# Designing a Minibinder against CymR: A Walk across the Interface

The most distinctive residue of this site is a tryptophan, the only one in the target, and a broad aromatic surface of that kind invites nonpolar partners. The target is CymR, an HTH-type transcriptional regulator from an unclassified actinomycetote, and the binder is a 69-residue minibinder. Everything below is computed, not measured: a structure prediction model supplies the complexes, and its confidence in each interface stands in for the effect of each sequence change.

Target sequence: MKLSTRSRYGTRLIFELALKFGKGPIYLKDISKSGDISLKYLGQLIIPLRAAGIVKSSRGARGGYYLARNPKSIKLSEIINILEGPINIVGCIQKPDTCNKNKSCTARFFWKKVNDIFYKSLEDITMQDMLNRYNHLNS

Starting binder sequence: HKPADERMADYFAEFVNIIENNPEKFTEKELKILAKAGRSLKDYLLSIMEDEEDKRKVRRLFRRLKKLV

The two are predicted to dock like this:
Amino acid sequence: MKLSTRSRYGTRLIFELALKFGKGPIYLKDISKSGDISLKYLGQLIIPLRAAGIVKSSRGARGGYYLARNPKSIKLSEIINILEGPINIVGCIQKPDTCNKNKSCTARFFWKKVNDIFYKSLEDITMQDMLNRYNHLNS
Amino acid sequence: HKPADERMADYFAEFVNIIENNPEKFTEKELKILAKAGRSLKDYLLSIMEDEEDKRKVRRLFRRLKKLV
């Protein structure tokens, strides 16, 4: 399983946009400050997220970004799949040094259980769920 | 409908519990791979969670996973 800095900061970027959903475009400079992420790195993350249709850009001298869809429709799994590609713990099992005739069949069953739990959590949680928790703790 | 941070901690607990309760199903090398995956998942969850109590739970769960390797 591979959840990099890219996934962590990409999820934070989308969360910052979700906080301001419906309130107009937001500059990456402002997200950089509020999210504690370098402006250069945000510029790298925004490209694939925009290409995938999660984020839109505003045109003009003062350009900014906003979510293209309601936070209720944006799953954590979407963000991670765009930024990392398909998450697959099973790839670790299929490597020759993790495969043993008797143990590999049993381990594959438990690796599948582990992978399914992780994937289900990413499919189960939306950006709106994240907003709801944030708002609850800060209200 | 449980808050997001609580659901994240519960899913991570289930992840750790499966490994902790079935150590004989894995080789030493496989347990090290699972610990690496668990660290990656822990770091991700801690970066997006807001509730400090749920974060502490995730940290404790990862320490349990590390002891298995």
């Amino acid at each position: 399983m591979k959840l990099s800095t890219r996934s962590r900061y990409g999820t934070r970027l989308i969360f910052e946009l979700a906080l301001k959903f419906g309130k107009g475009p937001i500059y990456l400079k402002d997200i950089s400050k509020s999210g504690d992420i370098s402006l250069k790195y945000l510029g790298q993350l925004i490209i694939p997220l925009r290409a995938a249709g999660i984020v839109k850009s505003s045109r003009g001298a003062r350009g900014g970004y906003y979510l293209a869809r309601n936070p209720k429709s944006i799953k954590l799994s979407e963000i991670i799949n765009i930024l990392e590609g398909p998450i697959n713990i099973v790839g670790c099992i299929q490597k020759p040094d993790t495969c043993n005739k008797n143990k590999s069949c049993t381990a594959r069953f438990f690796w599948k259980k582990v992978n399914d739990i992780f994937y289900k959590s990413l499919e189960d949680i939306t950006m709106q769920d994240m907003l709801n928790r944030y708002n609850h703790l800060n209200s | 409908h449980k808050p997001a941070d609580e659901r994240m901690a519960d899913y991570f607990a289930e992840f750790v519990n499966i490994i902790e309760n079935n150590p004989e199903k894995f080789t030493e090398k496989e347990l090290k791979i699972l610990a690496k995956a668990g660290r990656s998942l822990k770091d991700y969850l801690l970066s997006i969670m807001e509730d400090e109590e749920d974060k502490r739970k995730v940290r404790r769960l990862f320490r349990r996973l590390k002891k298995l390797v």

The tryptophan is Trp111 of the target. In the starting model, Phe26, Glu30, Ile33 and Leu34 of the binder gather around it. To one side, the binder's helix 1 runs past target residues Val114 and Ile117 towards the acidic pair Asp124 and Asp129. To the other, helix 2 reaches target residues Leu3, Arg8 and Thr11, and the loop after it meets the target's Arg12 and Arg133.

## The N-terminal loop and the outer face of helix 2

The first mutant has glycine in place of Pro3, in the loop before helix 1. It scores far below the starting design, which remains the current lead. Pro3 rests against the target's Arg133, whereas the model finds no reliable placement for the glycine mutant, so there are no new contacts to compare. One plausible reason is that glycine removes the side chain and makes the loop more flexible.

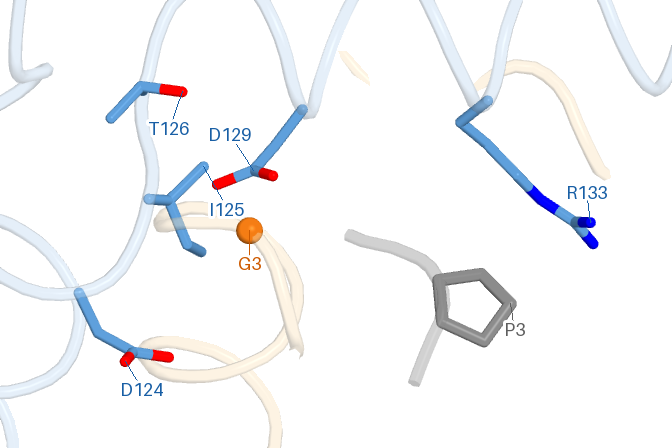
Glycine (orange) in place of the binder's Pro3 (gray), laid onto the earlier design's pose, with target residues including Asp129 and Arg133 in blue. Throughout, dashed lines are the polar contacts of just the one model drawn; a bond that most other predictions lack is treated as absent in the text.

The next mutant carries arginine in place of Lys29, at the start of helix 2. Predicted binding is stronger, and Arg29 becomes part of the current lead. The local contacts do not explain this: Lys29 only grazes the target's Asp97, and Arg29 only grazes Thr98. Elsewhere, Leu41 gains contact with Leu3 of the target and Glu50 gains a salt bridge with Arg133, while Pro3 and Asp51 lose their contacts with that same arginine.

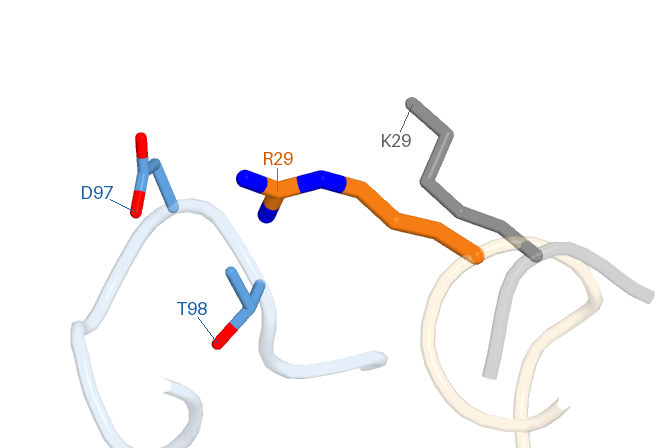
Arginine in place of the binder's Lys29, near Asp97 and Thr98 of the target.

Two substitutions in helix 2 come together next: glutamine in place of Ile33 and aspartate in place of Ser47. The pair is predicted to impair binding, so neither is kept. Ile33 lies against the target's Ile93, while Gln33 makes only slight contact with Cys92. Asp47 keeps the contact Ser47 has with Arg8 and adds a salt bridge with Arg12 of the target. The loss of a nonpolar side chain at position 33 may outweigh that added charge pairing, but the two effects are not separated.

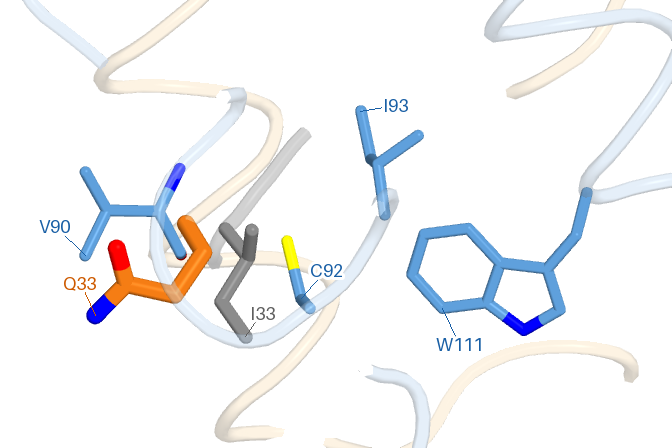
Glutamine in place of the binder's Ile33, with Val90, Cys92, Ile93 and Trp111 of the target.

## Helix 2 and the acidic loop

Farther along helix 2, a mutant has tryptophan in place of Leu41. The calculation favors it, and Trp41 joins Arg29 in the current lead. Leu41 touches the target's Leu3 and Phe118; Trp41 keeps both and adds Ile117. The likely reason is size, since a larger aromatic side chain can cover more of this nonpolar patch. The gain comes even though Asp5 and Glu50 lose their salt bridges with Arg133.

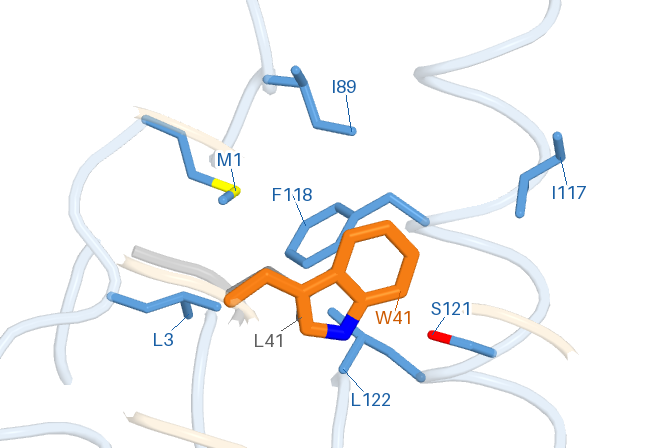
Tryptophan in place of the binder's Leu41, among target residues including Leu3, Ile117 and Phe118.

The following mutant combines proline in place of Ala37, in helix 2, with glutamate in place of Asp51, in the loop that follows. Its score falls far below the lead's, and the lead stands. Ala37 sits against the target's Met1, and Asp51 both touches Arg133 and forms a salt bridge with it. The mutant has no dependable pose, so its contacts cannot be read. Proline tends to disrupt a helix, which makes it the natural suspect, whereas glutamate at least preserves the negative charge. Still, the pair was tested only as a pair.

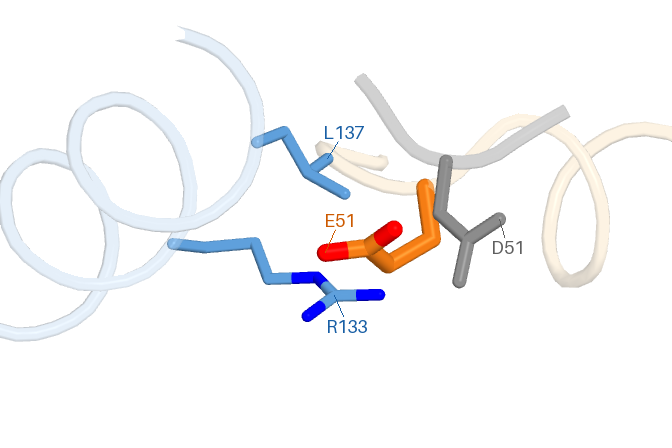
Glutamate in place of the binder's Asp51, laid onto the earlier design's pose, with Arg133 and Leu137 of the target.

Another double mutant has lysine in place of Glu50, in the same loop, and asparagine in place of Asp54, in helix 3. It is strongly disfavored by the calculation, and both acidic residues stay. In the lead, Glu50 packs against the target's Tyr134, and Asp54 makes only marginal contact with Arg133. Again the model offers no trustworthy arrangement. Both substitutions remove negative charge close to a target arginine, and lysine adds positive charge as well, so electrostatic mismatch is a reasonable inference for the pair.

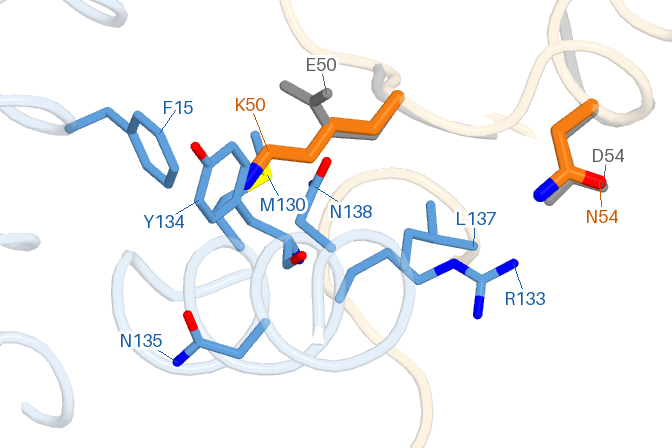
Lysine in place of the binder's Glu50 and asparagine in place of Asp54, laid onto the earlier design's pose, near Arg133 and Tyr134 of the target.

## The middle of helix 1

Now consider phenylalanine in place of Ile18, in helix 1, together with asparagine in place of Lys25, in the loop after it. This mutant is predicted to improve binding, and both substitutions enter the current lead. Ile18 touches the target's Lys113 and Ile117; Phe18 keeps those contacts and adds Phe110 and Val114. Asn25 touches Phe110, just as Lys25 does. The wider nonpolar contact of Phe18 is the more visible change, although the pairing leaves open how much each substitution contributes.

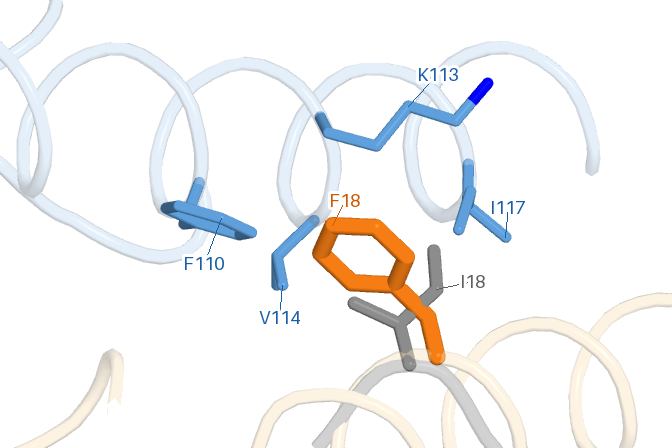
Phenylalanine in place of the binder's Ile18, with Phe110, Lys113, Val114 and Ile117 of the target.

One residue along, a mutant has tryptophan in place of Ile19. Predicted binding is much weaker, and Ile19 is retained. Ile19 makes only light contact with the target's Val114, and no reliable pose is available for Trp19. The side chain is much bulkier and may simply not fit here, but the contacts cannot confirm that.

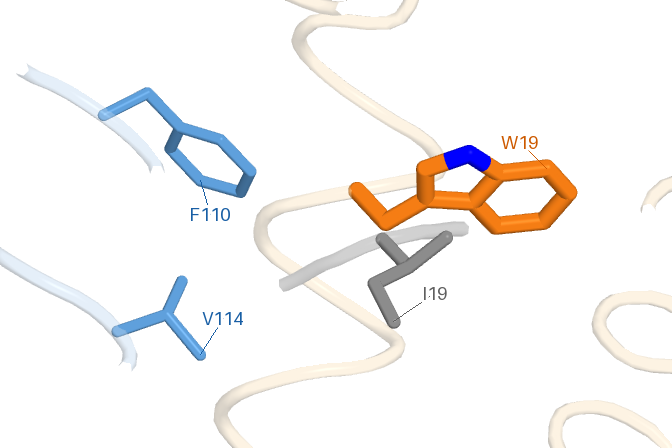
Tryptophan in place of the binder's Ile19, near Phe110 and Val114 of the target.

## Position 41 and the polar end of helix 1

Back in helix 2, the next mutant has lysine in place of Trp41. It scores below the current lead, so tryptophan stays. Trp41 now packs on the target's Ile89, Ile117 and Phe118. Lys41 touches Leu3 and Phe118, and its side chain hydrogen-bonds to Ser121 and to the backbone of Phe118. Those polar contacts apparently do not repay the loss of a large aromatic surface in a mostly nonpolar pocket.

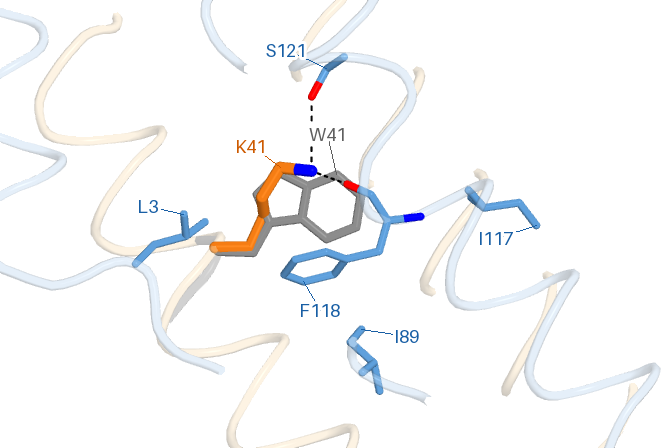
Lysine in place of the binder's Trp41, with target residues including Ile89, Ile117, Phe118 and Ser121.

At position 11 in helix 1, a mutant has leucine in place of Tyr11. It ranks far below the lead and is dropped. Tyr11 packs on the target's Lys120, Ser121 and Asp124 and hydrogen-bonds to Asp124; Leu11 keeps only the contact with Ser121. Arg7 also loses its salt bridge with Asp124. Leucine has neither the aromatic ring nor the hydroxyl, so this mutant cannot say which matters more.

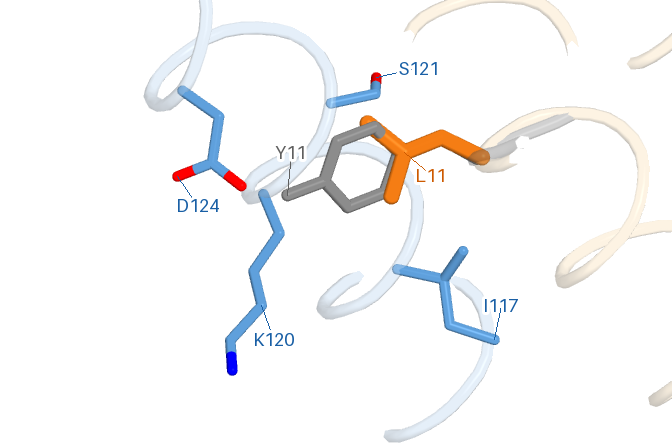
Leucine in place of the binder's Tyr11, with Ile117, Lys120, Ser121 and Asp124 of the target.

A double mutant then places arginine at position 18, in place of Phe18, and glutamine in place of Asp51. The calculation puts it far behind the lead, which is unchanged. Phe18 packs on the target's Phe110, Lys113, Val114 and Ile117, while Asp51 now only brushes Leu137. The model does not settle on a pose. A charged side chain suits nonpolar neighbors poorly and would sit close to the positive Lys113, which may explain much of the drop, though Gln51 cannot be excluded.

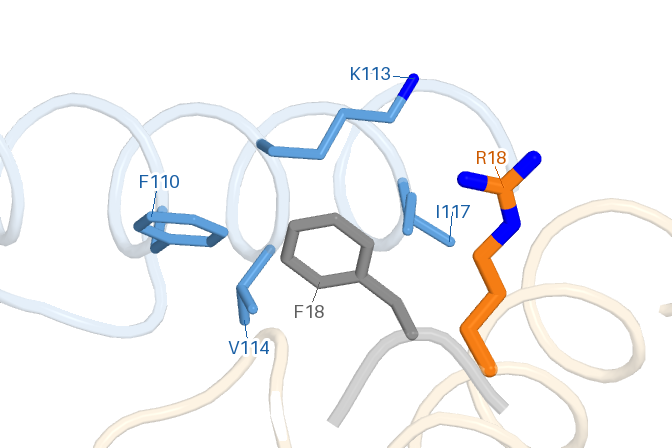
Arginine in place of the binder's Phe18, laid onto the earlier design's pose, with Phe110, Lys113, Val114 and Ile117 of the target.

Phenylalanine in place of Tyr11 makes a sharper comparison at position 11. This mutant is predicted to impair binding, though less severely than a far-reaching loss, and Tyr11 remains. Phe11 keeps all three packing contacts, with Lys120, Ser121 and Asp124 of the target, but loses the hydrogen bond to Asp124. The missing hydroxyl is the likely cause.

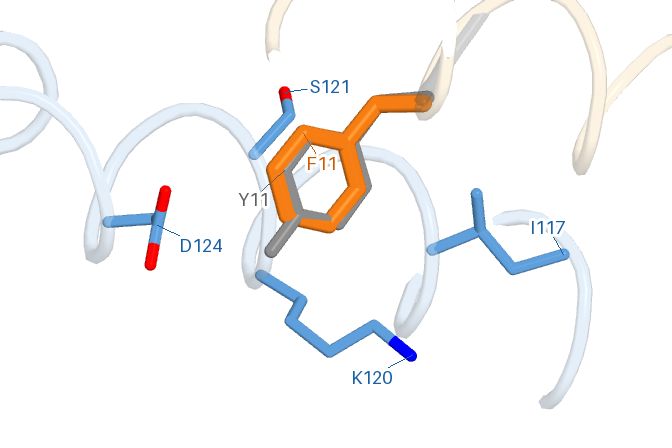
Phenylalanine in place of the binder's Tyr11, with Ile117, Lys120, Ser121 and Asp124 of the target.

One turn earlier in helix 1, a mutant has lysine in place of Arg7. Its score is essentially level with the lead's, and Arg7 is kept. Both side chains hydrogen-bond to the backbone of the target's Asp124 and touch Ile125, but the modelled salt bridges of Arg7 with Asp124 and Asp129 are absent for Lys7. The shared positive charge may be enough beside these acids.

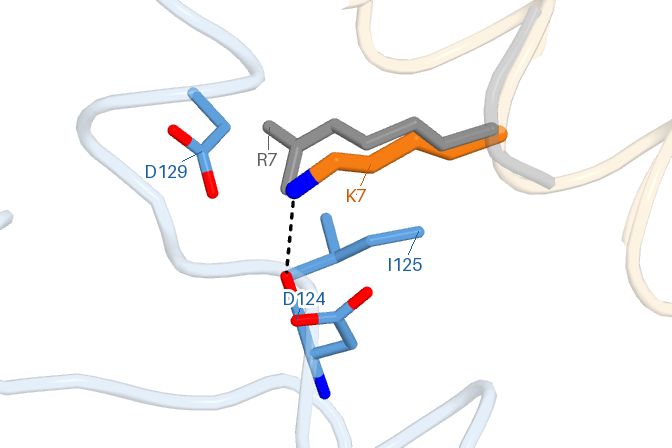
Lysine in place of the binder's Arg7, with Asp124, Ile125 and Asp129 of the target.

## Helix 2 from Trp111 to Leu3

Beside the target's tryptophan, a mutant has glutamine in place of Glu30. The predicted effect is negligible, and the lead does not change. Glu30 packs on Trp111 and hydrogen-bonds to it; Gln30 keeps the packing without the hydrogen bond. That suggests the negative charge is not essential here.

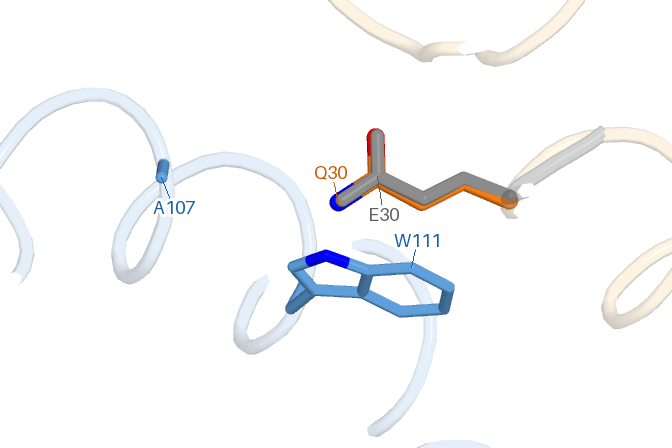
Glutamine in place of the binder's Glu30, with Ala107 and Trp111 of the target.

The next mutant joins isoleucine in place of Glu14, in helix 1, to glutamate in place of Tyr44, in helix 2. Predicted binding is far weaker, and neither substitution is adopted. Ile14 still touches the target's Ile117, as Glu14 does. Tyr44, by contrast, packs on Leu3, Ser7, Arg8, Thr11 and Ile80 and hydrogen-bonds to Thr11, whereas Glu44 retains only Leu3. Losing the aromatic side chain at position 44 is the likelier cause, but Ile14 is not tested alone.

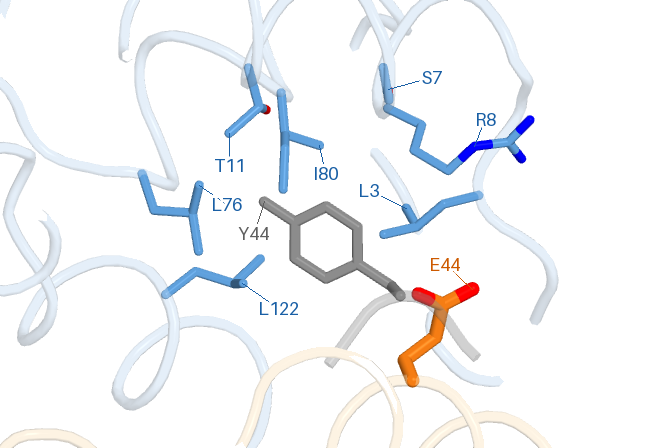
Glutamate in place of the binder's Tyr44, with target residues including Leu3, Arg8, Thr11 and Ile80.

Finally, a mutant has methionine in place of Ser40, in helix 2. It scores about the same as the lead, which is left as it is. Ser40 only skims the target's Lys2 and Leu3, while Met40 packs on Met1, Lys2 and Leu3. The contacts do not show why this extra packing brings no predicted gain.

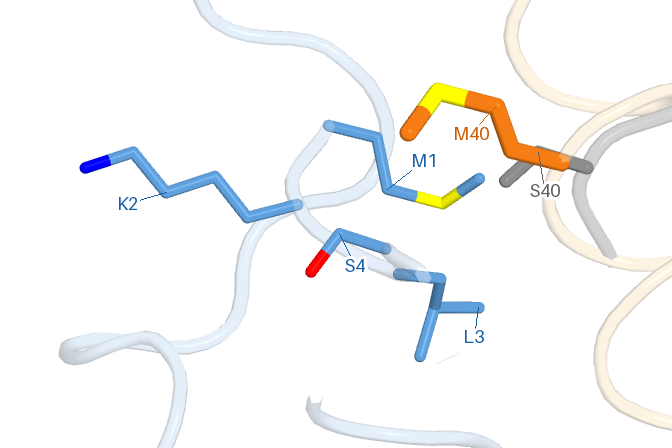
Methionine in place of the binder's Ser40, with Met1, Lys2, Leu3 and Ser4 of the target.

The best design overall is therefore the lead carrying Arg29, Trp41, Phe18 and Asn25. It is predicted to bind far better than the starting design, and its modelled interface is confident.

Final binder sequence: HKPADERMADYFAEFVNFIENNPENFTERELKILAKAGRSWKDYLLSIMEDEEDKRKVRRLFRRLKKLV

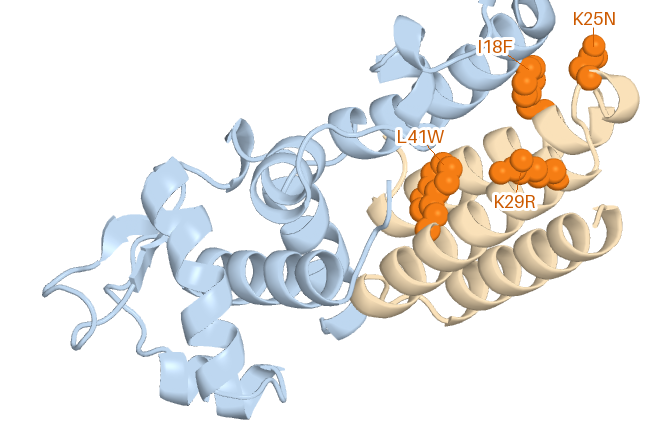
The whole final complex, with the target in pale blue, the binder in pale orange, and the side chains that differ from the start as orange spheres.

## What this target wants from a binder

The predictions favor a broad nonpolar center with polar contacts at its edges. At position 41, a large aromatic side chain is the best of the three tried: tryptophan outscores both leucine and lysine against the target's Ile117 and Phe118. At position 18, phenylalanine suits the groove formed by Phe110, Val114 and Ile117, and arginine looks like a poor choice, though both substitutions there were tested with a partner.

Position 11 asks for tyrosine specifically. Removing only its hydroxyl costs predicted binding, and replacing the whole side chain with leucine costs more. Tyrosine also looks valuable at position 44, with the caution that its replacement came alongside another change. At position 7, either arginine or lysine serves beside the target's acids.

Near the target's arginines, keeping the acidic side chains of the loop after helix 2 is the safer course, although no single substitution proves it. Pro3 should stay rather than become glycine, and Ile19 should not become tryptophan. Proline inside helix 2 and a polar side chain at position 33 are best avoided, on less certain evidence. Positions 30 and 40 tolerate the changes tried, and arginine at position 29 helps for reasons the contacts leave open.